A methionine on a helix of the transcriptional regulator MntR gave this site a hydrophobic focus, with an isoleucine beside it and serines, threonines and charged side chains all around.

The target sequence was: MMDIWKEFEHNEITHSGAHYLMTVHKLINEEGYARVSDVARSMHITPGSASIMIKSLKEKGYLEEDRNRFLRLTDEGNRLAQSVSSHRQTLITFLQDVLHIDAEKAEIDACKIEHLISYETGDRMVLFLKILLSGESDAKAFLKRYWDTLESELKST

The starting minibinder, 82 residues long, was: MSAEFRARLARFRDLAEAAGDEAALRMYREIERILELTEEKERELRAAGEYDAEGRREEEAVMEMLVRDLELAEREHRLRNQ

Backbone model:
């Protein structure tokens, strides 16, 4: 039996394409604008490489470029970016709230991982974390046992 | 390297077609399109006498991304068709 959500969500864009889309999204949110050169600088690649990938996203209808070369996400691009963003936030939550990794390192590690995992993996992590961080007695007891063990391991070094 | 990649991409297409895996075929088409854009840019640069070390580094970076994208698509195809 085919999972219709799996078919539509997980196969609209390449993994690399998602990374470029999210970089444009981030730059607009943080800097107020994004051009191909800004994307290239952010990803530590040449503008030519970025231009090729941005062109593919524009052909797909996820990005637009105005006369002044400023990029923006289309409505469909924004929907896809929100799906990917929920996976990044899920990874940050897991690293920080379960593994107790400091916030700066958790964000760096989540950024490194987010475009390497499938949408299915991210979706299942969301479900798992909802249960684990639910506040129910079984989940709380499990987390306490893990955190006590973690504290014990750190003391022995 | 490019010939090996195209052969691998063609094998992926054939497997996806045989399995009726529409998600894999969509990924094939996306990877193929980016490869076409990369080759188109190389041809333009060569015709203008402007294909240099930077153009080679550009092409290598895109090809590395495409290899990773194909590997992930192949893995996802296998998982769907176990």
């Amino acid at each position: 039996m085919m999972d219709i959500w799996k078919e539509f969500e997980h196969n609209e864009i390449t993994h690399s394409g998602a990374h470029y889309l999210m970089t444009v999204h981030k730059l607009i949110n943080e800097e107020g604008y994004a051009r191909v050169s800004d994307v290239a600088r952010s990803m530590h690649i040449t503008p030519g490489s970025a231009s090729i990938m941005i062109k593919s996203l524009k052909e797909k209808g996820y990005l637009e470029e105005d006369r002044n070369r400023f990029l923006r996400l289309t409505d469909e691009g924004n929907r896809l970016a929100q799906s990917v963003s929920s996976h990044r936030q899920t990874l940050i939550t897991f690293l920080q709230d379960v593994l107790h990794i400091d916030a700066e390192k958790a964000e760096i590690d989540a950024c490194k991982i987010e475009h390497l995992i499938s949408y299915e993996t991210g979706d299942r992590m969301v479900l798992f974390l909802k249960i684990l961080l639910s506040g129910e007695s079984d989940a709380k007891a499990f987390l306490k046992r893990y955190w006590d063990t973690l504290e014990s391991e750190l003391k022995s070094t | 390297m490019s010939a090996e990649f195209r052969a691998r991409l063609a094998r992926f297409r054939d497997l996806a077609e045989a399995a009726g895996d529409e998600a894999a075929l969509r990924m094939y088409r996306e990877i193929e399109r980016i490869l076409e854009l990369t080759e188109e840019k190389e041809r333009e640069l060569r015709a203008a006498g402007e294909y240099d070390a930077e153009g080679r580094r550009e092409e290598e970076a895109v090809m590395e991304m495409l290899v990773r994208d194909l590997e992930l698509a192949e893995r996802e195809h296998r998982l769907r068709n176990q």

That methionine, target M53, met the binder's I34 and M65. The binder's second helix ran from the target's N11 to T14 loop across to the helical stretch from I52 to K60, while its third helix covered the regions around target S16 and S49. All structures and binding effects described here were computed by a model, and none is a laboratory result. Each design was compared with the parent sequence, meaning the best up to that point.

The first design made E58S and A61E in the binder's third helix. E58 had rested on target T46 and G48 and hydrogen-bonded through its backbone to S49, which A61 only grazed. The pair ranked far worse, and the model could not place the binder reliably. Serine may have been too short to preserve the packing, although neither substitution was tested alone.

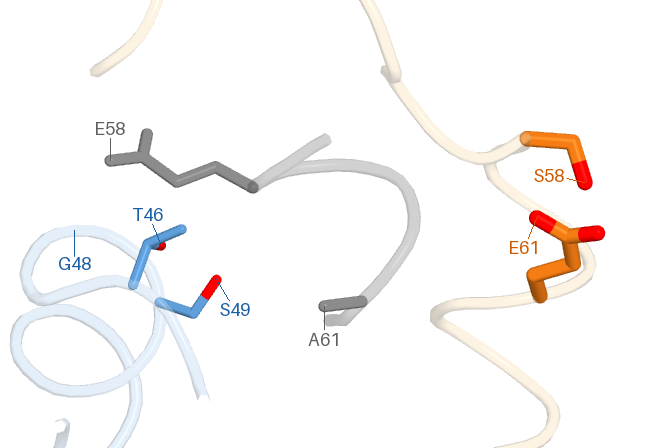
E58S and A61E are laid onto the parent pose beside target T46, G48 and S49, with old side chains gray, new ones orange and target residues blue. Only one of the repeated predictions is pictured each time, with dashes for its possible hydrogen bonds; a bond that most other predictions lack is treated as absent in the text.

In the binder's second helix, A23E and R26A replaced an alanine with no lasting contact and an arginine that brushed target N11. The design was predicted to impair binding greatly. The binder shifted, with E23 against target W5 and A26 against E12. Added negative charge plausibly suited this acidic stretch of the target poorly.

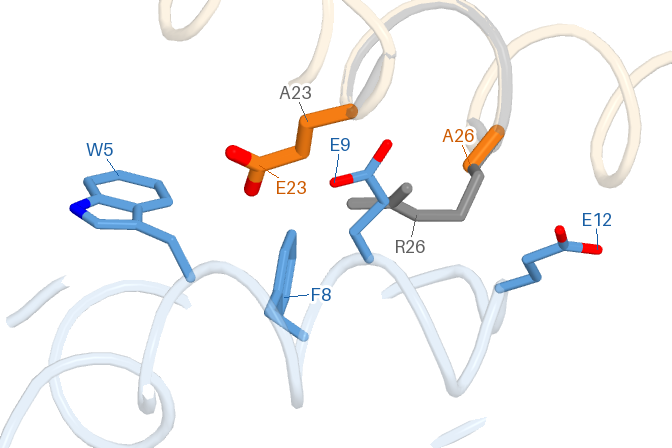
R26A and A23E appear near target W5, F8, E9 and E12, with the old binder laid onto the new pose.

R26Q altered the same arginine, together with D69G in the third helix, where the aspartate had hydrogen-bonded to target T14 and S16. By the model, this design was far less likely to bind. No dependable complex emerged. Glycine has no side chain to make those bonds and tends to loosen a helix, so it was the likelier cause.

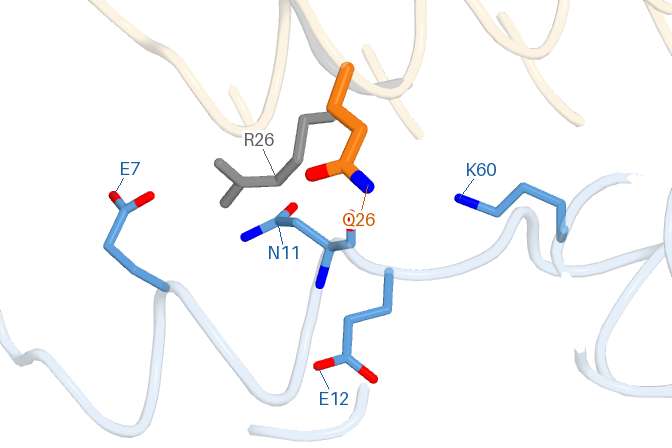
R26Q is overlaid on the parent pose near target E7, N11, E12 and K60.

A23H was paired with L37D, at a second-helix leucine that had lain against target K55 and S56. The design ranked far worse, leaving its orientation uncertain. Leucine can cover the hydrocarbon stem of a lysine, and a short, charged aspartate probably could not, despite the complementary charge.

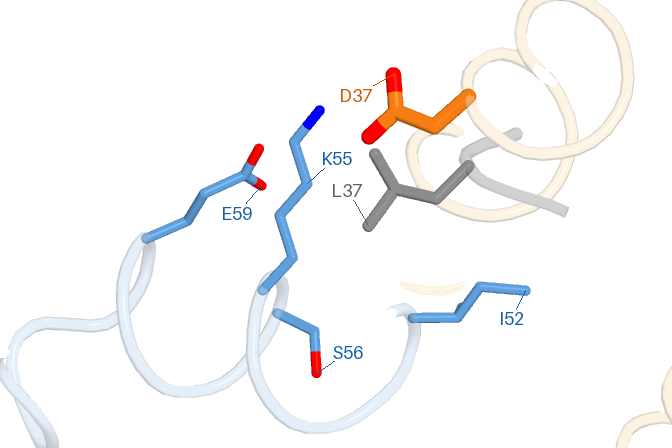
L37D is set in the parent pose among target I52, K55, S56 and E59.

E30W and E58N exchanged two binder glutamates, one salt-bridged to target K60 from the second helix and the other lying on T46 and G48. Together they were predicted to diminish binding sharply. Two separate contact patches had changed at once, and without a trustworthy structure their shares of the loss could not be separated.

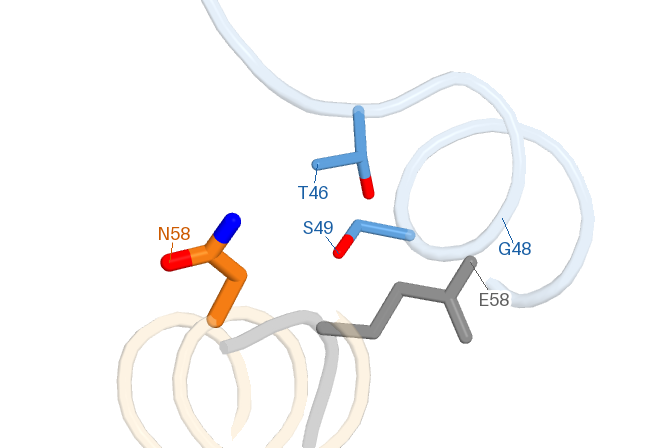
E58N is superimposed on the parent pose beside target T46, G48 and S49.

E30M and D69V put nonpolar side chains in place of the salt bridge to target K60 and the hydrogen bonds to T14 and S16. This design ranked far worse and had no convincing placement. Valine's side chain cannot accept hydrogen bonds, which may have left those target hydroxyls without a partner.

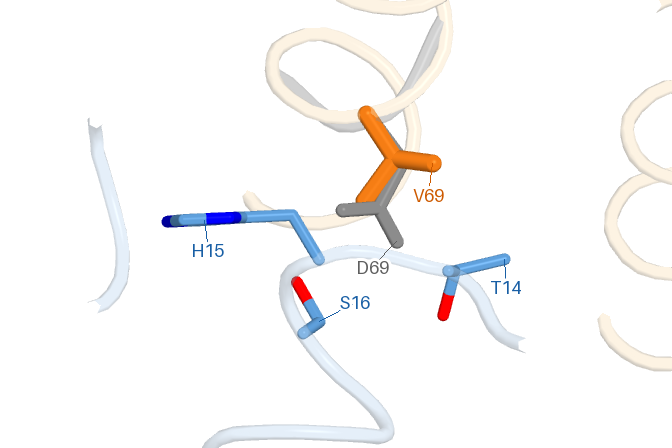
D69V is shown in the parent pose against target T14, H15 and S16.

R26V and E40D changed second-helix residues that only skimmed target N11 and K55, respectively. The model judged binding far less likely and settled on no clear arrangement. Such faint contacts did not explain the loss, but valine and aspartate both favor helices less than the residues they replaced.

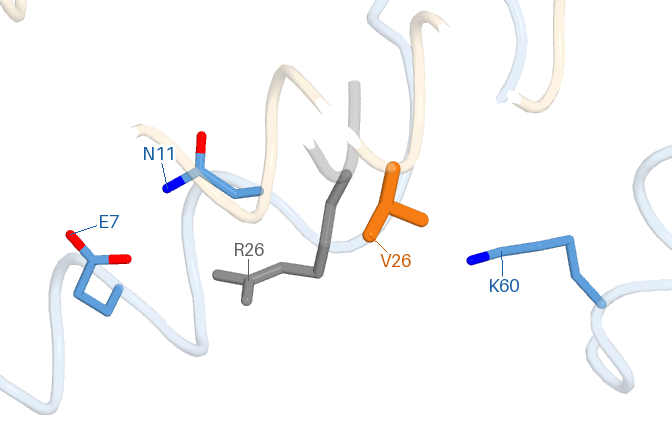
R26V is laid onto the parent pose near target E7, N11 and K60.

A23L came with K41T, farther along the second helix, where the lysine had leaned on target I52. The pair was predicted to impair binding severely, and its contacts could not be assigned. A short, branched threonine may have failed to reach the isoleucine.

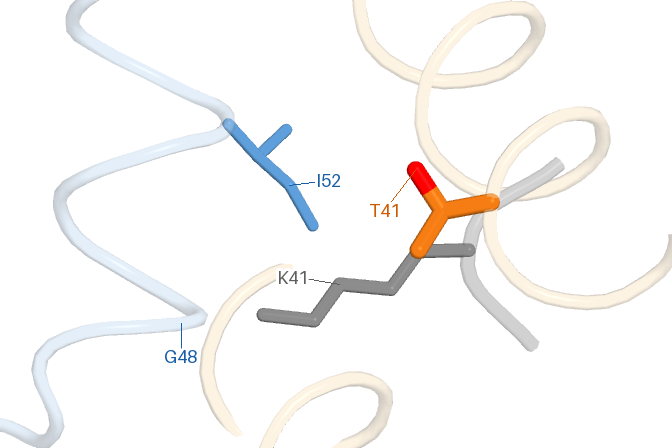
K41T is shown beside target G48 and I52.

A23T and E30Q changed the binder's noncontacting alanine and neutralized the glutamate paired with target K60. The design ranked far worse, with no reliable docking. Losing the salt bridge may have mattered when nothing replaced it, though threonine could also have weakened the helix.

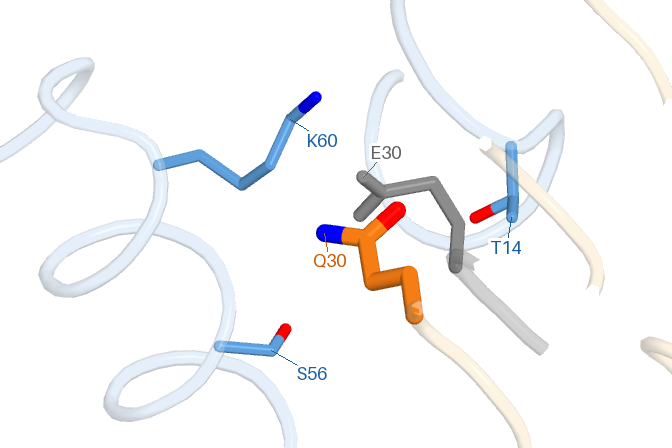
E30Q is overlaid on the parent pose with target T14, S56 and K60.

E40D, at the fringe near target K55, was next combined with L72P, at a third-helix leucine that had touched target H15. Binding was far less likely by the model, which found no credible complex. Proline lacks the backbone hydrogen that a helix needs, and it probably distorted the segment carrying binder D69.

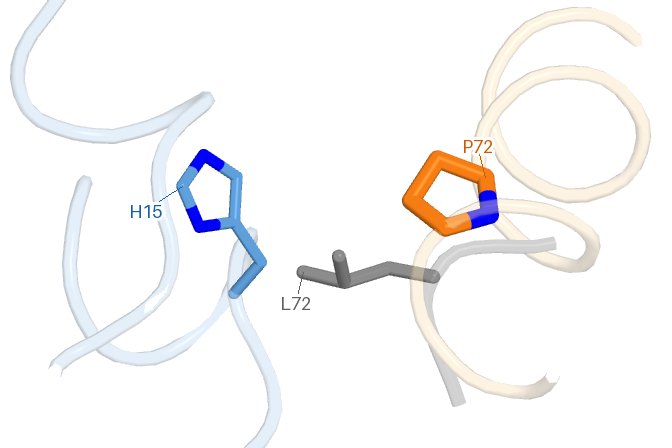
L72P is placed in the parent pose next to target H15.

R26A and E58S shortened the binder side chains that had grazed target N11 and covered T46 and G48. They ranked far worse, and the binding geometry was unresolved. Each had already appeared in a poorly ranked design, which cast suspicion on both without isolating either.

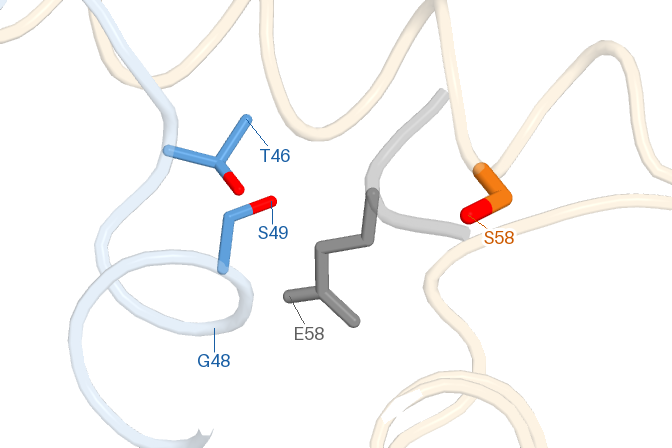
E58S is superimposed on the parent pose near target T46, G48 and S49.

T38M and V62N changed one residue on each contacting helix, the threonine having met target I52 and the valine S49. The design was predicted to diminish binding greatly and yielded no firm structure. Methionine may have crowded the target helix, or asparagine may have been too polar for the valine's place.

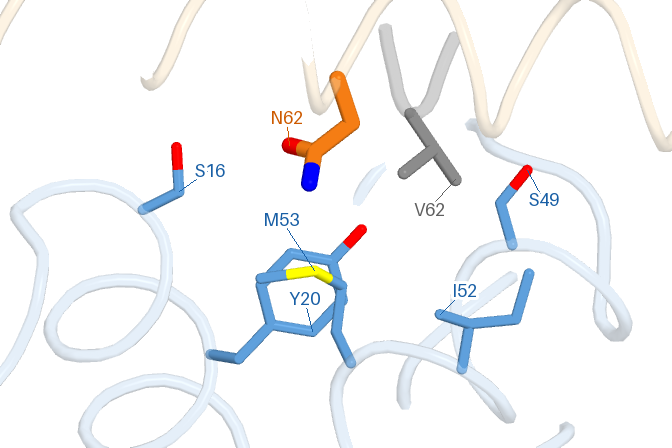
V62N is set in the parent pose among target S16, Y20, S49, I52 and M53.

M27E and M65Y replaced two binder methionines. M27 had stretched from the second helix along target N11 to T14, and M65 from the third toward S16, Y20 and M53. The design ranked far worse and could not be positioned with confidence. A charge near target E12, or a rigid ring where a flexible chain had fitted, could each have been responsible.

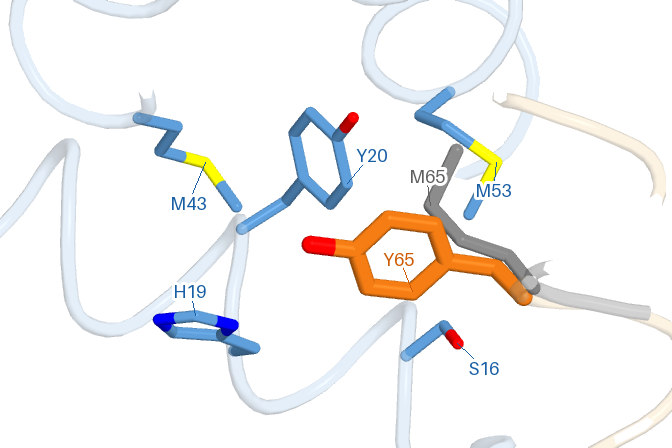
M65Y is laid onto the parent pose amid target S16, H19, Y20, M43 and M53.

R26D and E30W revisited the binder's light contact with target N11 and its salt bridge to K60. This design ranked about the same, so the starting design remained the parent sequence. D26 made no lasting contact, while W30 spread over target I13, T14, L57, K60 and Y62. Broad aromatic packing apparently could stand in for the salt bridge, which suggested that the earlier loss with E30W depended on the accompanying residues.

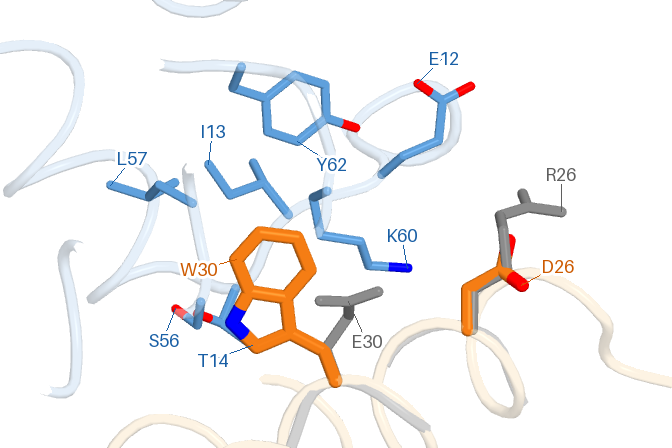
E30W and R26D appear with target I13, T14, L57, K60 and Y62, the old binder laid onto the new pose.

I34V trimmed the second-helix residue on target M53, and L72F enlarged the third-helix residue on H15. The pair was predicted to improve binding, and both substitutions entered the parent sequence. V34 and F72 kept the same partners, although binder M65 lost contact with target Y20. An aromatic ring may have suited the histidine better than leucine did, but the gain could not be assigned to either substitution.

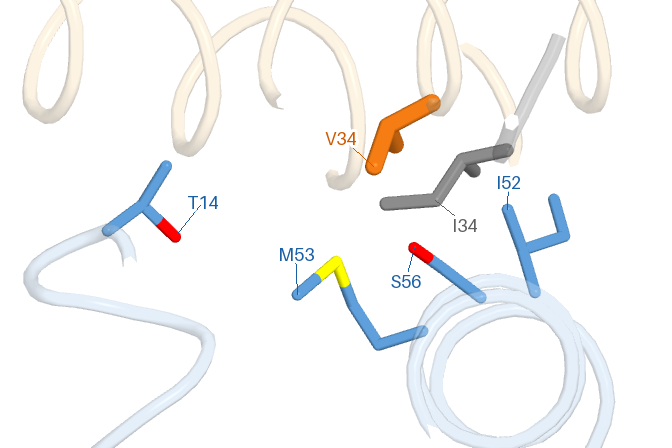
I34V is shown among target T14, I52, M53 and S56.

In this parent sequence, binder K41 lay on target I52 and hydrogen-bonded to the backbone of G48. K41E reversed its charge, while F72L restored leucine opposite target H15. The design ranked far worse, without a dependable placement. Glutamate could not donate that hydrogen bond, and removing the ring may have added to the cost.

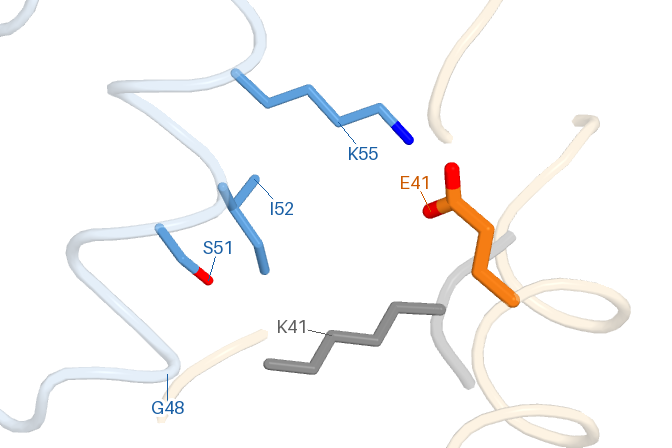
K41E is overlaid on the parent pose beside target G48, S51, I52 and K55.

E59I and A61E lay in the third helix, where binder E59 had no regular partner and A61 just reached target S49. They were predicted to boost binding, and both were carried forward. I59 stayed off the target, but E61 nestled against I45, T46 and S49 and hydrogen-bonded to the backbone and side chain of T46. Binder V62 gained contact with target I52, while the hydrogen bonds from binder K41 to G48 and binder E58 to T46 disappeared. The new hold on the loop offered the simplest explanation, though I59 may have helped indirectly. Evidently A61E, which had fared badly alongside E58S, was not harmful in every setting.

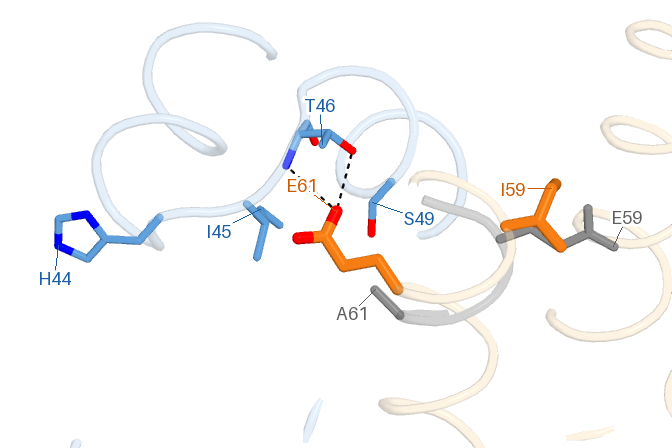
A61E and E59I are shown with target H44, I45, T46 and S49.

L37T shortened the binder leucine on target K55 and S56, and R75Y replaced a third-helix arginine with no persistent contact. By the model this design was less likely to bind, and it was set aside. T37 only brushed target I52 and K55, Y75 reached L127 and I131, and binder E61 traded packing on target S49 for a hydrogen bond. The tyrosine's new contacts seemingly did not repay the loss of the leucine's.

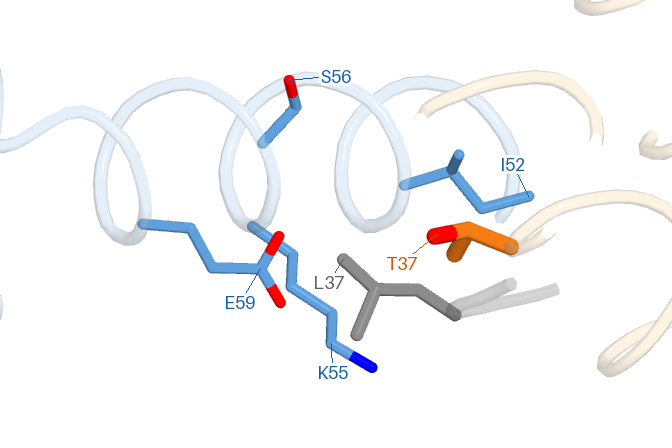
L37T is shown facing target I52, K55, S56 and E59.

M27W and E58N changed the binder methionine along target N11 to T14 and the glutamate on T46 and G48. The design ranked worse than the parent sequence. W27 touched target N11, T14 and Y119 and hydrogen-bonded to the backbone of I13, while N58 bonded to T46 and stayed on G48. Binder F72 and E76 also reached target Y119 and S118, respectively. Lost packing on target E12 and I13, or the missing charge at binder position 58, may have outweighed these additions.

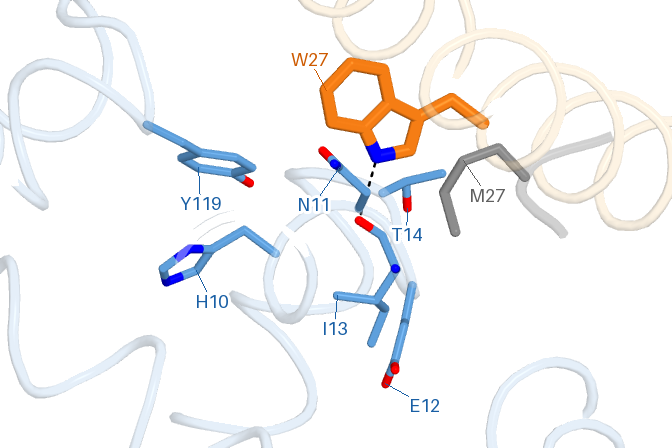
M27W is shown beside target H10 through T14 and Y119.

The best design overall carried I34V, E59I, A61E and L72F, and it ranked far better than the start, with a confidently predicted interface.

Its sequence was: MSAEFRARLARFRDLAEAAGDEAALRMYREIERVLELTEEKERELRAAGEYDAEGRREIEEVMEMLVRDLEFAEREHRLRNQ

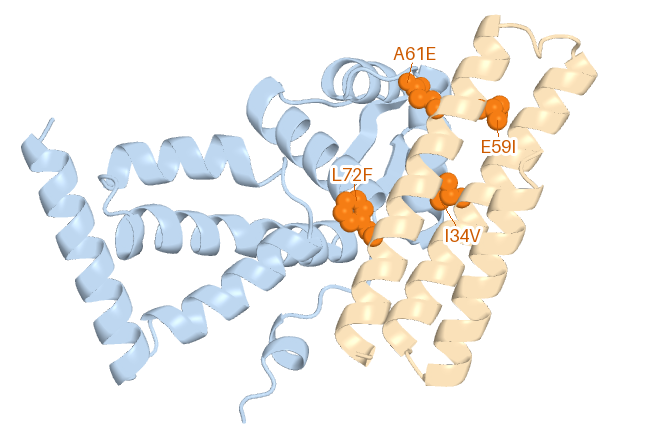
The whole final complex is shown with the target pale blue, the binder pale orange and the side chains that differ from the start as orange spheres.

The predictions favored a binder with a nonpolar center: V34 and M65 on target M53, V62 on S49 and I52, and L37 on K55 and S56, flanked by a flexible M27 along the N11 to T14 loop and an aromatic F72 on H15. Around that center they favored carboxylates facing hydroxyl and backbone groups, with binder D69 at target T14 and S16, and E61 and E58 at T46. Long charged side chains completed the surface, binder K41 lying on target I52, R33 pairing with target E59, and E30 with target K60, although tryptophan at binder position 30 was tolerated alongside R26D.

Because substitutions always came in pairs, preferences at single positions remained inferences. The predictions disfavored designs that removed the binder's D69, shortened L37, K41 or E58, made M27 or V62 polar, or put glycine or proline into a contacting helix. They also gave no net reward for reaching new target residues when established packing was given up.